The target was a type I restriction enzyme R protein N-terminal domain-containing protein from Bacteroidetes bacterium 4572_128.

Target sequence: MEKVFSKKYSFKIKKENGKKYIFDFIRKKFVLLTPEEFARQNVIKFLVYEKNYSPNLIKIETSFKINNLRKRADILVFNNKGEAVLLVECKAPYLKLTKKVIEQIAIYNLKLNVKELLISNGIVHYFCKMKNEK

Starting minibinder sequence: DDDDDDDDDDDDDDEELKRLMKVFGRNYKKLPKEVKEVYKEAKKKLKEVEEDSDDDDKEEKKKEILQEFILDILELSESAYMIFIMMLIMMLN

The predicted pose of the binder on its target:
């Protein structure tokens, strides 16, 4: 499990009706700014700028179905063959990522057969390599 | 089956927010002026919510104020961002 601290990124933020919105450059729209959304936007920039994932291969808040179970991922990254290669779970920046939380997320992803998992509060990123079960 | 419950999160969220705010307060004299101003504004808003005695969603409003404080610090500057990381580490120890 690798641990990486996030850089501070710049974001486009606007206020509307007393609420703040942050620009999501993957979805190309402003979304409501919450602590969890801030974490998600930090992870998106990290994936694009530091890990060099293509923005076109990143899907946000995506529902998918496997084994009759409907699942939702905060961020899902695909390769050029259309296979999911990285699953991301985002938490608010003030939350500690405990071993229990990481284990629960790993169990959630066993059936998806995704090779790598990123768990983040936007400030600290934890990378986990998943083993395939044959 | 039914009680997956889980108290797992909501109350813990609120406690972590409150704990982090306390860590900022305990280190107030060391904070840069720009961070002090954001902290003072958040404290002022919290006091105003507490004085509104008939509001049955006080705790939700307090949570929103604390969340806004966190977001304001994280966006303020490089040094404010680094201070947030330091305060988070202190809270977790």
């Amino acid at each position: 499990m690798e641990k990486v601290f996030s850089k501070k990124y710049s974001f486009k933020i606007k206020k509307e009706n007393g609420k703040k919105y942050i620009f999501d450059f993957i979805r190309k729209k402003f979304v409501l700014l919450t602590p969890e959304e801030f974490a998600r936007q930090n992870v998106i920039k990290f994936l694009v700028y530091e890990k060099n994932y293509s923005p076109n291969l990143i899907k946000i808040e995506t529902s998918f179905k496997i084994n009759n179970l409907r699942k939702r991922a905060d961020i899902l990254v695909f390769n050029n063959k259309g296979e999911a290669v990285l699953l991301v779970e985002c938490k608010a920046p003030y939350l500690k990522l405990t071993k229990k939380v990481i284990e629960q997320i790993a169990i959630y992803n066993l059936k998806l057969n995704v090779k790598e998992l990123l768990i983040s509060n936007g400030i600290v990123h934890y990378f986990c390599k998943m083993k395939n079960e044959k | 089956d039914d009680d997956d419950d889980d108290d797992d999160d909501d109350d813990d969220d609120d406690e972590e927010l409150k704990r982090l705010m306390k860590v900022f307060g305990r280190n107030y004299k060391k904070l840069p002026k720009e961070v002090k101003e954001v902290y003072k504004e958040a404290k002022k808003k919290l006091k105003e919510v507490e004085e509104d005695s008939d509001d049955d969603d006080k705790e939700e409003k307090k949570k929103e104020i604390l969340q806004e404080f966190i977001l304001d610090i994280l966006e303020l500057s490089e040094s404010a961002y680094m201070i947030f990381i330091m305060m988070l580490i202190m809270m977790l120890n």

All structures and effects described here came from comparing computed predictions, not from measurement.

The first mutant of the binder was L76->S + L88->N + L92->N. In helix 4, L88 had rested against target Y94 and L92 against target K96, while L76 in helix 3 had no steady partner. The combination was predicted to be neutral, and the starting design remained the incumbent. S76 formed a backbone hydrogen bond to target K8, N88 bonded to the backbone of target P93, and N92 stayed against target K96. These polar gains may have been offset by binder Y81 losing contact with target S6 and K7.

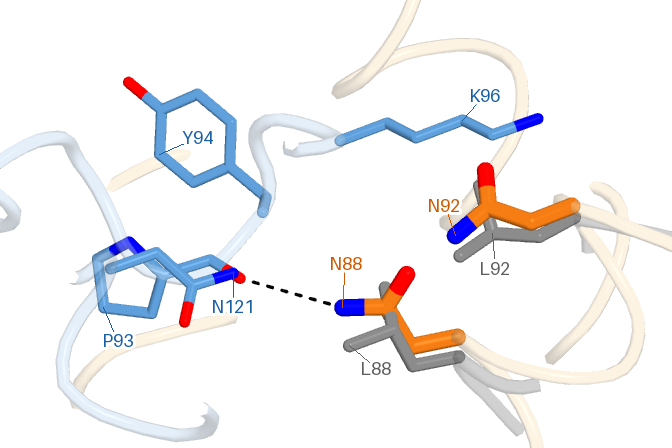
L88->N + L92->N near target P93, Y94 and K96, with old side chains in gray, new ones in orange and target residues in blue. Each close-up shows one of several predicted models, with close polar atoms joined by dashes; the description keeps to bonds found in a majority of the models.

D72->I replaced a helix 3 aspartate that had formed a salt bridge with target K20. This swap was predicted to be deleterious. Isoleucine only grazed the lysine and could not pair with its charge, which suggested that the salt bridge was useful.

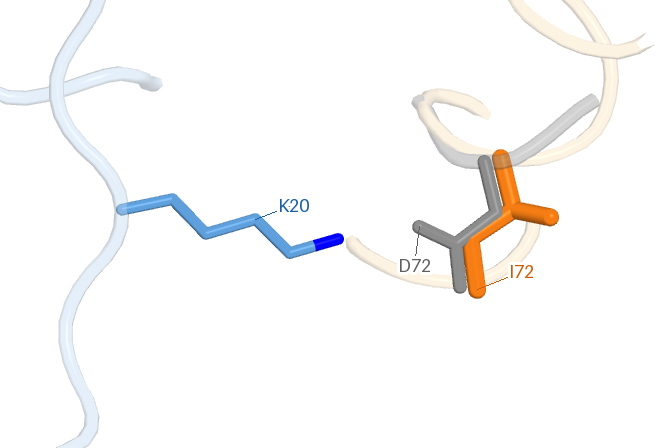
D72->I beside target K20.

In D8->E + E68->D + L92->N, only the leucine had been in steady contact with the target, at K96. Predicted to be beneficial, this mutant became the incumbent. N92 kept the contact, and neither acidic residue gained one. A polar amide may suit a lysine neighbor, but the contacts did not explain the improvement, and no single swap could be credited.

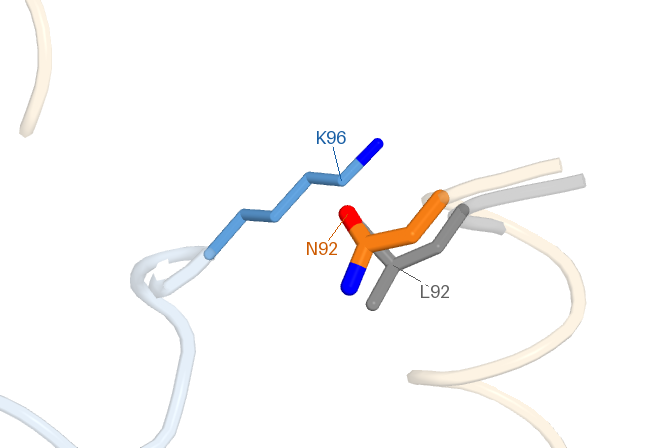
L92->N beside target K96.

E75->L altered a helix 3 glutamate lying against target I13 and F38. It was predicted to be beneficial and was carried forward. Leucine met the same partners, so the likely gain was in chemistry: a hydrocarbon side chain suits these nonpolar residues better than a carboxylate, which is costly to withdraw from water.

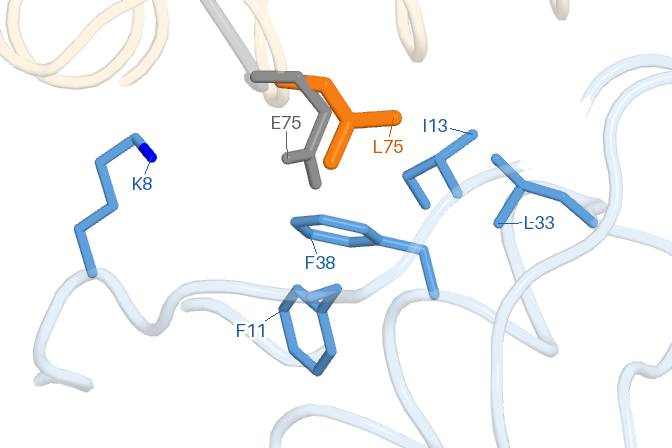
E75->L with target F11, I13, L33 and F38.

The next mutant was D1->G + R19->K + Y81->W. Of these, only Y81 in helix 4 had engaged the target, at K8 and I123. The set was predicted to be beneficial, and all three swaps entered the incumbent. W81 retained those partners and also reached target S6, K7 and F38. Its broad indole ring was the probable source of the gain, since G1 and K19 made no steady contact, although it was not tested alone.

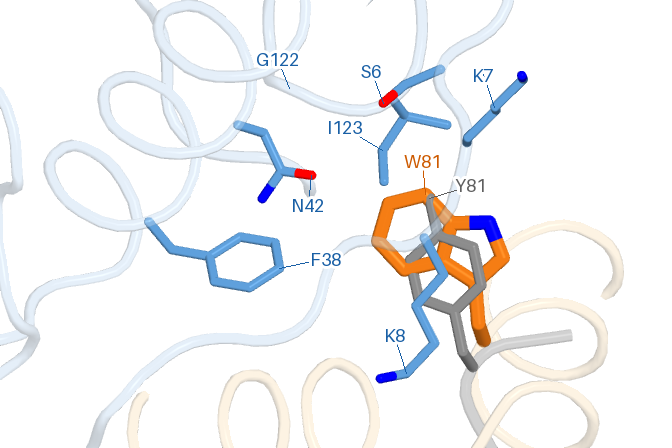
Y81->W among target S6, K7, K8, F38 and I123.

D13->F + D72->E + N92->D changed residues in three helices. D13 had lain against target Y94 and L95, D72 had paired with target K20, and N92 had touched target K96. The result was predicted to be deleterious. D92 gained a salt bridge to target K96 and binder L20 reached target Y94, but F13 lost its partners and E72 scarcely met target K20. The losses apparently outweighed the gains, and negative charge alone did not preserve the pairing at position 72.

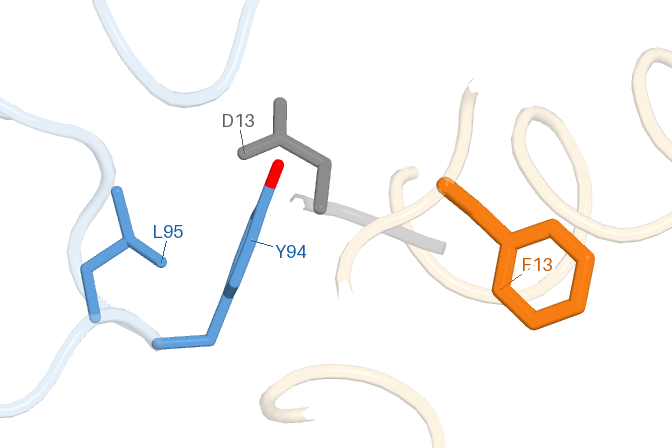
D13->F near target Y94 and L95.

V38->F + A80->G + W81->Y combined swaps at two noncontacting positions with replacement of the tryptophan that spanned target S6, K7, K8, F38 and I123. Together they were predicted to be deleterious. Tyrosine reached only target K8 and I123, although binder F84 gained contact with target Y94. This agreed with a preference for the larger ring, but glycine may also have destabilized helix 4.

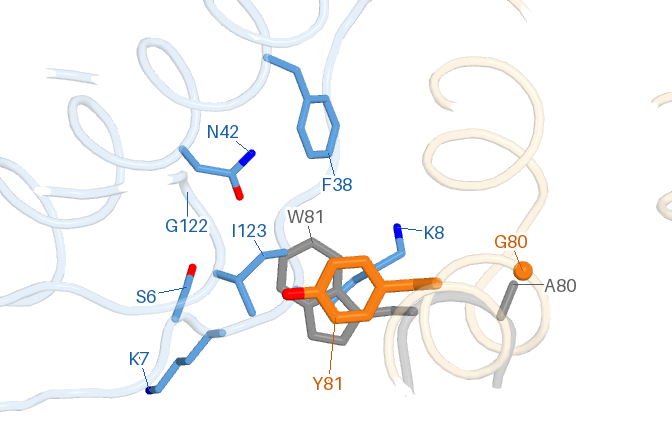
W81->Y + A80->G near target S6, K7, K8, F38 and I123.

In D5->N + F84->Q + I85->V, the loop residue D5 had no steady partner, whereas in helix 4 F84 had covered target P93 and I123, and I85 had adjoined target I123. The mutant was predicted to be strongly deleterious. Q84 kept only target I123, and V85 fell out of contact. Binder L71 also lost target F38, and binder W81 lost target K7. Thinning this hydrophobic patch probably loosened the surrounding interface.

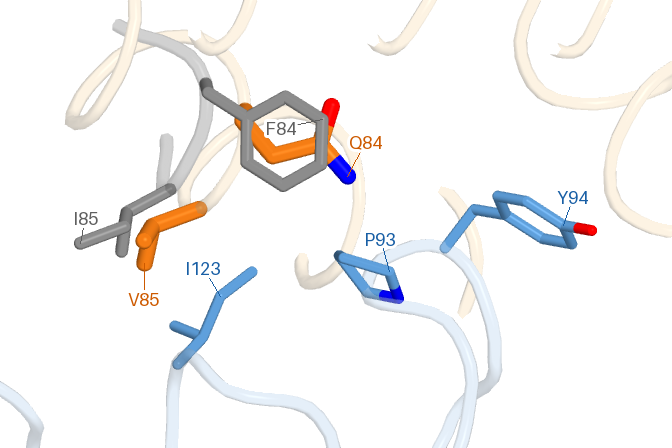
F84->Q + I85->V with target P93, Y94 and I123.

L71->D + S77->Q + W81->F replaced the helix 3 leucine nestled among target L33, T34, P35 and F38, a loop serine that grazed target K8, and the tryptophan reaching from target S6 to I123. Its effect was predicted to be strongly deleterious. The binder could not be placed reliably, so no new contacts could be assigned. A charge in the leucine's largely nonpolar site was a plausible cause, perhaps compounded by the smaller ring at position 81.

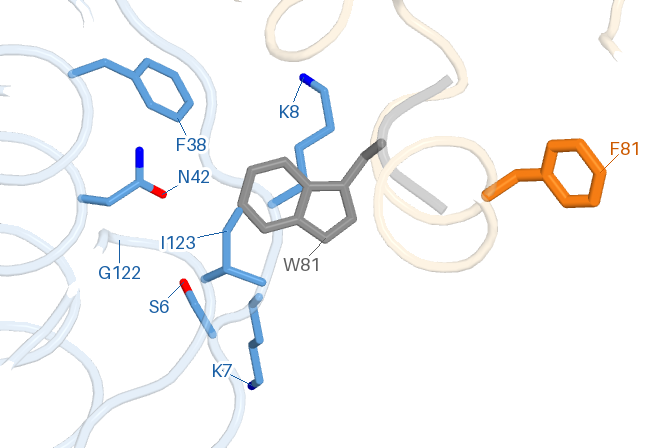
W81->F, with the mutant laid onto the earlier design's pose, near target S6, K7, K8, F38 and I123.

Before the swaps D68->Y + L74->F + W81->R, D68 had no steady partner, L74 in helix 3 sat against target F38 and P93, and W81 linked the target's S6–K8 loop with its F38 and I123. This mutant was predicted to be highly deleterious. Y68 touched target K20 and hydrogen-bonded to its backbone, and binder E64 paired with target K19. However, F74 traded target P93 for I123, R81 kept only target K8, and binder I70 left target Y94. New polar contacts seemingly could not replace the lost nonpolar fit.

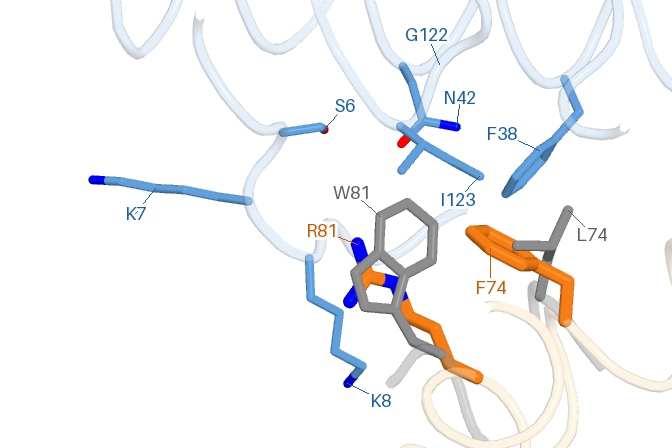
W81->R + L74->F among target S6, K7, K8, F38 and I123.

D6->K + L74->Y + W81->M changed a noncontacting loop residue along with the same leucine and tryptophan, which shared target F38. The combination was predicted to be strongly deleterious. Y74 retained only target F38, M81 only target K8, and binder F84 lost target I123. Flexible methionine probably could not reproduce the flat indole surface, and tyrosine may have fitted poorly in the leucine's space.

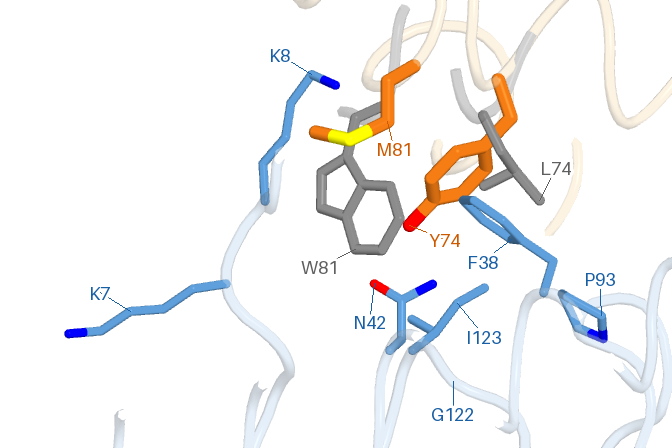
W81->M + L74->Y with target K8, F38, P93 and I123.

The single swap E16->I replaced a helix 1 glutamate that had touched target L95. It was predicted to be neutral and was not retained. Isoleucine leaned on target Y94 instead, apparently exchanging one contact for another of similar worth.

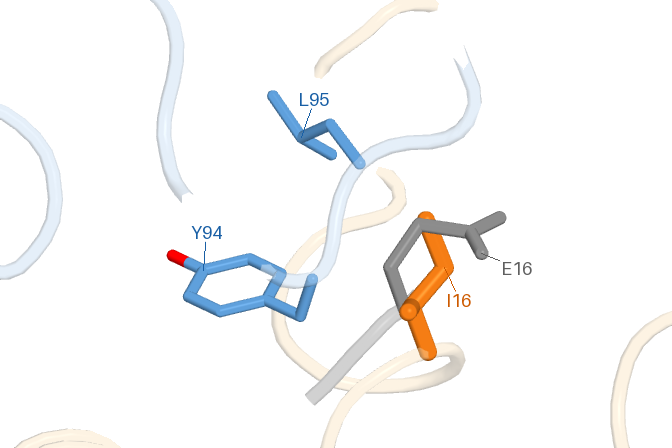
E16->I beside target Y94 and L95.

In L17->I + L20->F + F84->D, L17 had rested on target Y94, L20 had brushed it, and F84 had covered target P93 and I123. The outcome was predicted to be severely deleterious. The two helix 1 positions kept their contacts, but D84 had no steady partner and the binder shifted. Its L71 lost target F38, and its W81 lost target S6 and K7. A carboxylate facing a nonpolar surface was the likeliest cause.

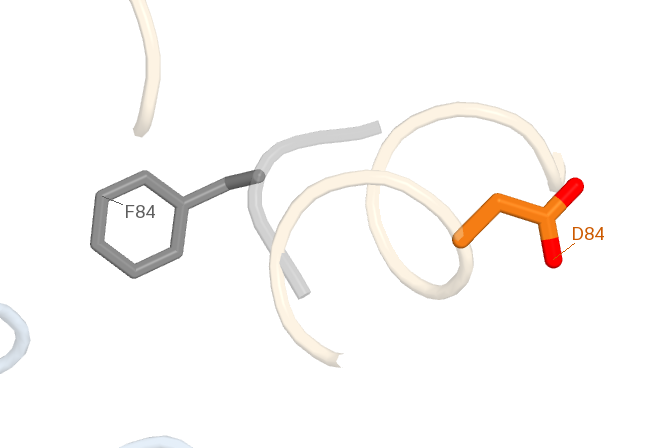
F84->D, with the old binder laid onto the new pose and no target residue close enough to draw.

L71->F + F84->V + I85->V kept all three positions hydrophobic. L71 had contacted target L33, T34, P35 and F38, while F84 and I85 had shared target I123, with F84 also on target P93. This mutant was predicted to be strongly deleterious. F71 preserved the leucine's partners, but V84 disengaged and V85 only skimmed target I123. Binder I70 and W81 lost target Y94 and S6, respectively. The valines were probably too short, suggesting that reach mattered as well as hydrophobicity.

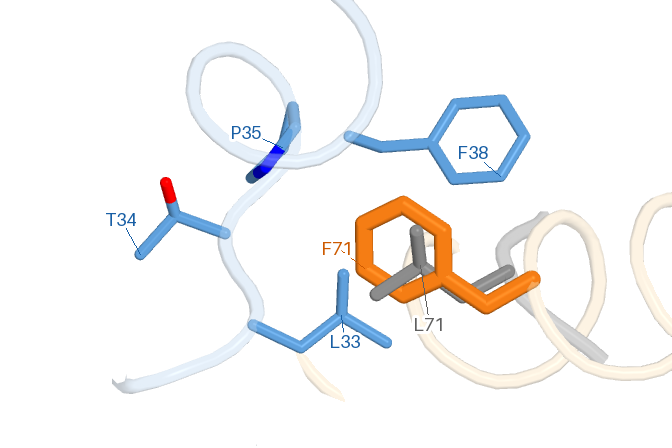
L71->F among target L33, T34, P35 and F38.

D7->E lengthened a residue in the binder's acidic N-terminal loop that had no steady target contact. The swap was predicted to be neutral, leaving the incumbent unchanged. Glutamate likewise found no partner, consistent with a conservative change outside the interface.

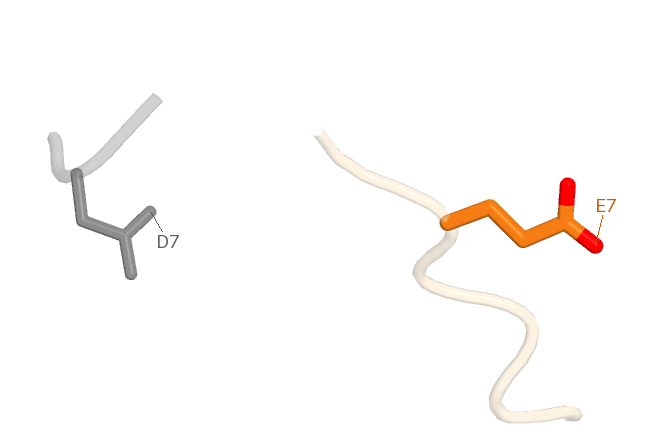
D7->E, with the old binder laid onto the new pose and no target residue near enough to show.

D2->N + L74->F + L75->G altered a free loop residue and adjacent leucines on target F38, of which L74 also met target P93 and L75 target I13. These swaps were predicted to be highly deleterious. N2 brushed target R70, and F74 kept its partners while adding a backbone hydrogen bond to target K8. G75 made no steady contact, however, and binder W81 lost target S6 and K7. Glycine likely removed useful nonpolar surface and weakened the helix, while F74 may have displaced the tryptophan.

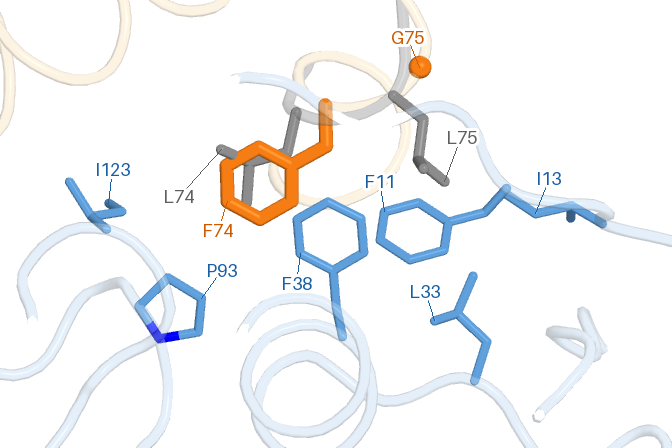
L74->F + L75->G with target I13, F38 and P93.

Within helix 4, E78->S + F84->L + N92->Y replaced the respective partners of target K8, of target P93 and I123, and of target K96. The mutant was predicted to be strongly deleterious. Y92 stayed against target K96 and hydrogen-bonded to the backbone of target Y94 and K96, but S78 hardly reached target K8 and L84 lost steady contact. As in the other mutants at position 84, removal of the phenyl ring was a likely contributor.

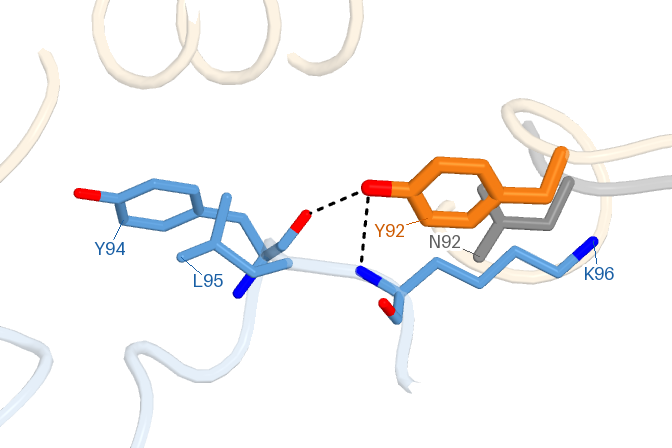
N92->Y beside target Y94, L95 and K96.

D2->Y + L74->W + E78->W introduced aromatic residues where D2 had been free, L74 had met target F38 and P93, and E78 had met target K8. This was predicted to be severely deleterious. Y2 remained free and both new tryptophans kept the existing contacts, yet binder W81 lost target S6, K7 and F38. Every mutant with an aromatic residue at position 74 had fewer partners at position 81, which suggested crowding, although none isolated that swap.

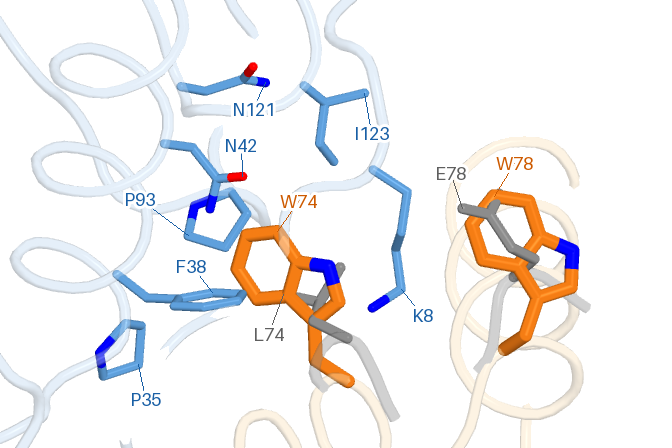
L74->W + E78->W near target K8, F38, P93 and I123.

The best design overall carried D1->G + D8->E + R19->K + E68->D + E75->L + Y81->W + N92 from the swap L92->N. Relative to the start, these changes were together predicted to be strongly beneficial, and the interface was modelled with confidence.

Final binder sequence: GDDDDDDEDDDDDDEELKKLMKVFGRNYKKLPKEVKEVYKEAKKKLKEVEEDSDDDDKEEKKKEILQDFILDILLLSESAWMIFIMMLIMMNN

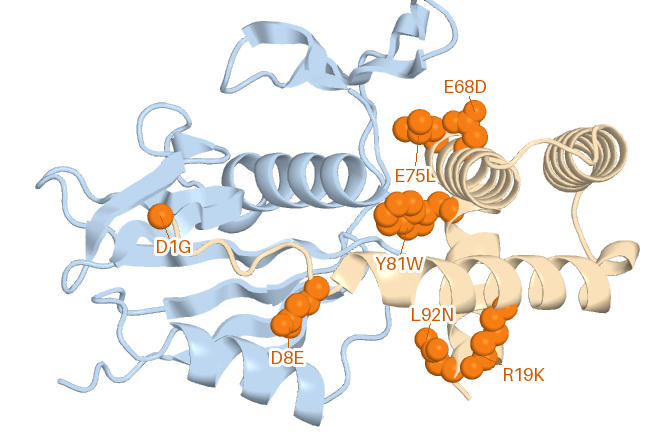
The whole final complex, with the target in pale blue, the binder in pale orange and side chains that differ from the start as orange spheres.

The predictions favored a hydrophobic face on binder helices 3 and 4 with closely matched side-chain sizes. Leucine suited position 71 against target L33, T34, P35 and F38, position 74 against target F38 and P93, and position 75 against target I13 and F38. Tryptophan was preferred at 81, joining the target's S6–K8 loop to its F38 and I123. Phenylalanine at 84 covered target P93 and I123, supported by isoleucine at 85. Around this core, aspartate was favored at 72 for its salt bridge to target K20, while binder D13, L17, I70 and L88 surrounded target Y94.

The predictions disfavored charge within the hydrophobic face, aromatic bulk at 74, glycine at 75, smaller residues at 81, 84 or 85, and loss of the salt bridge at 72. Most of these preferences were inferred from combined swaps, with leucine over glutamate at 75 and aspartate over isoleucine at 72 supported most directly. Added hydrogen bonds and salt bridges did not compensate for a disturbed core.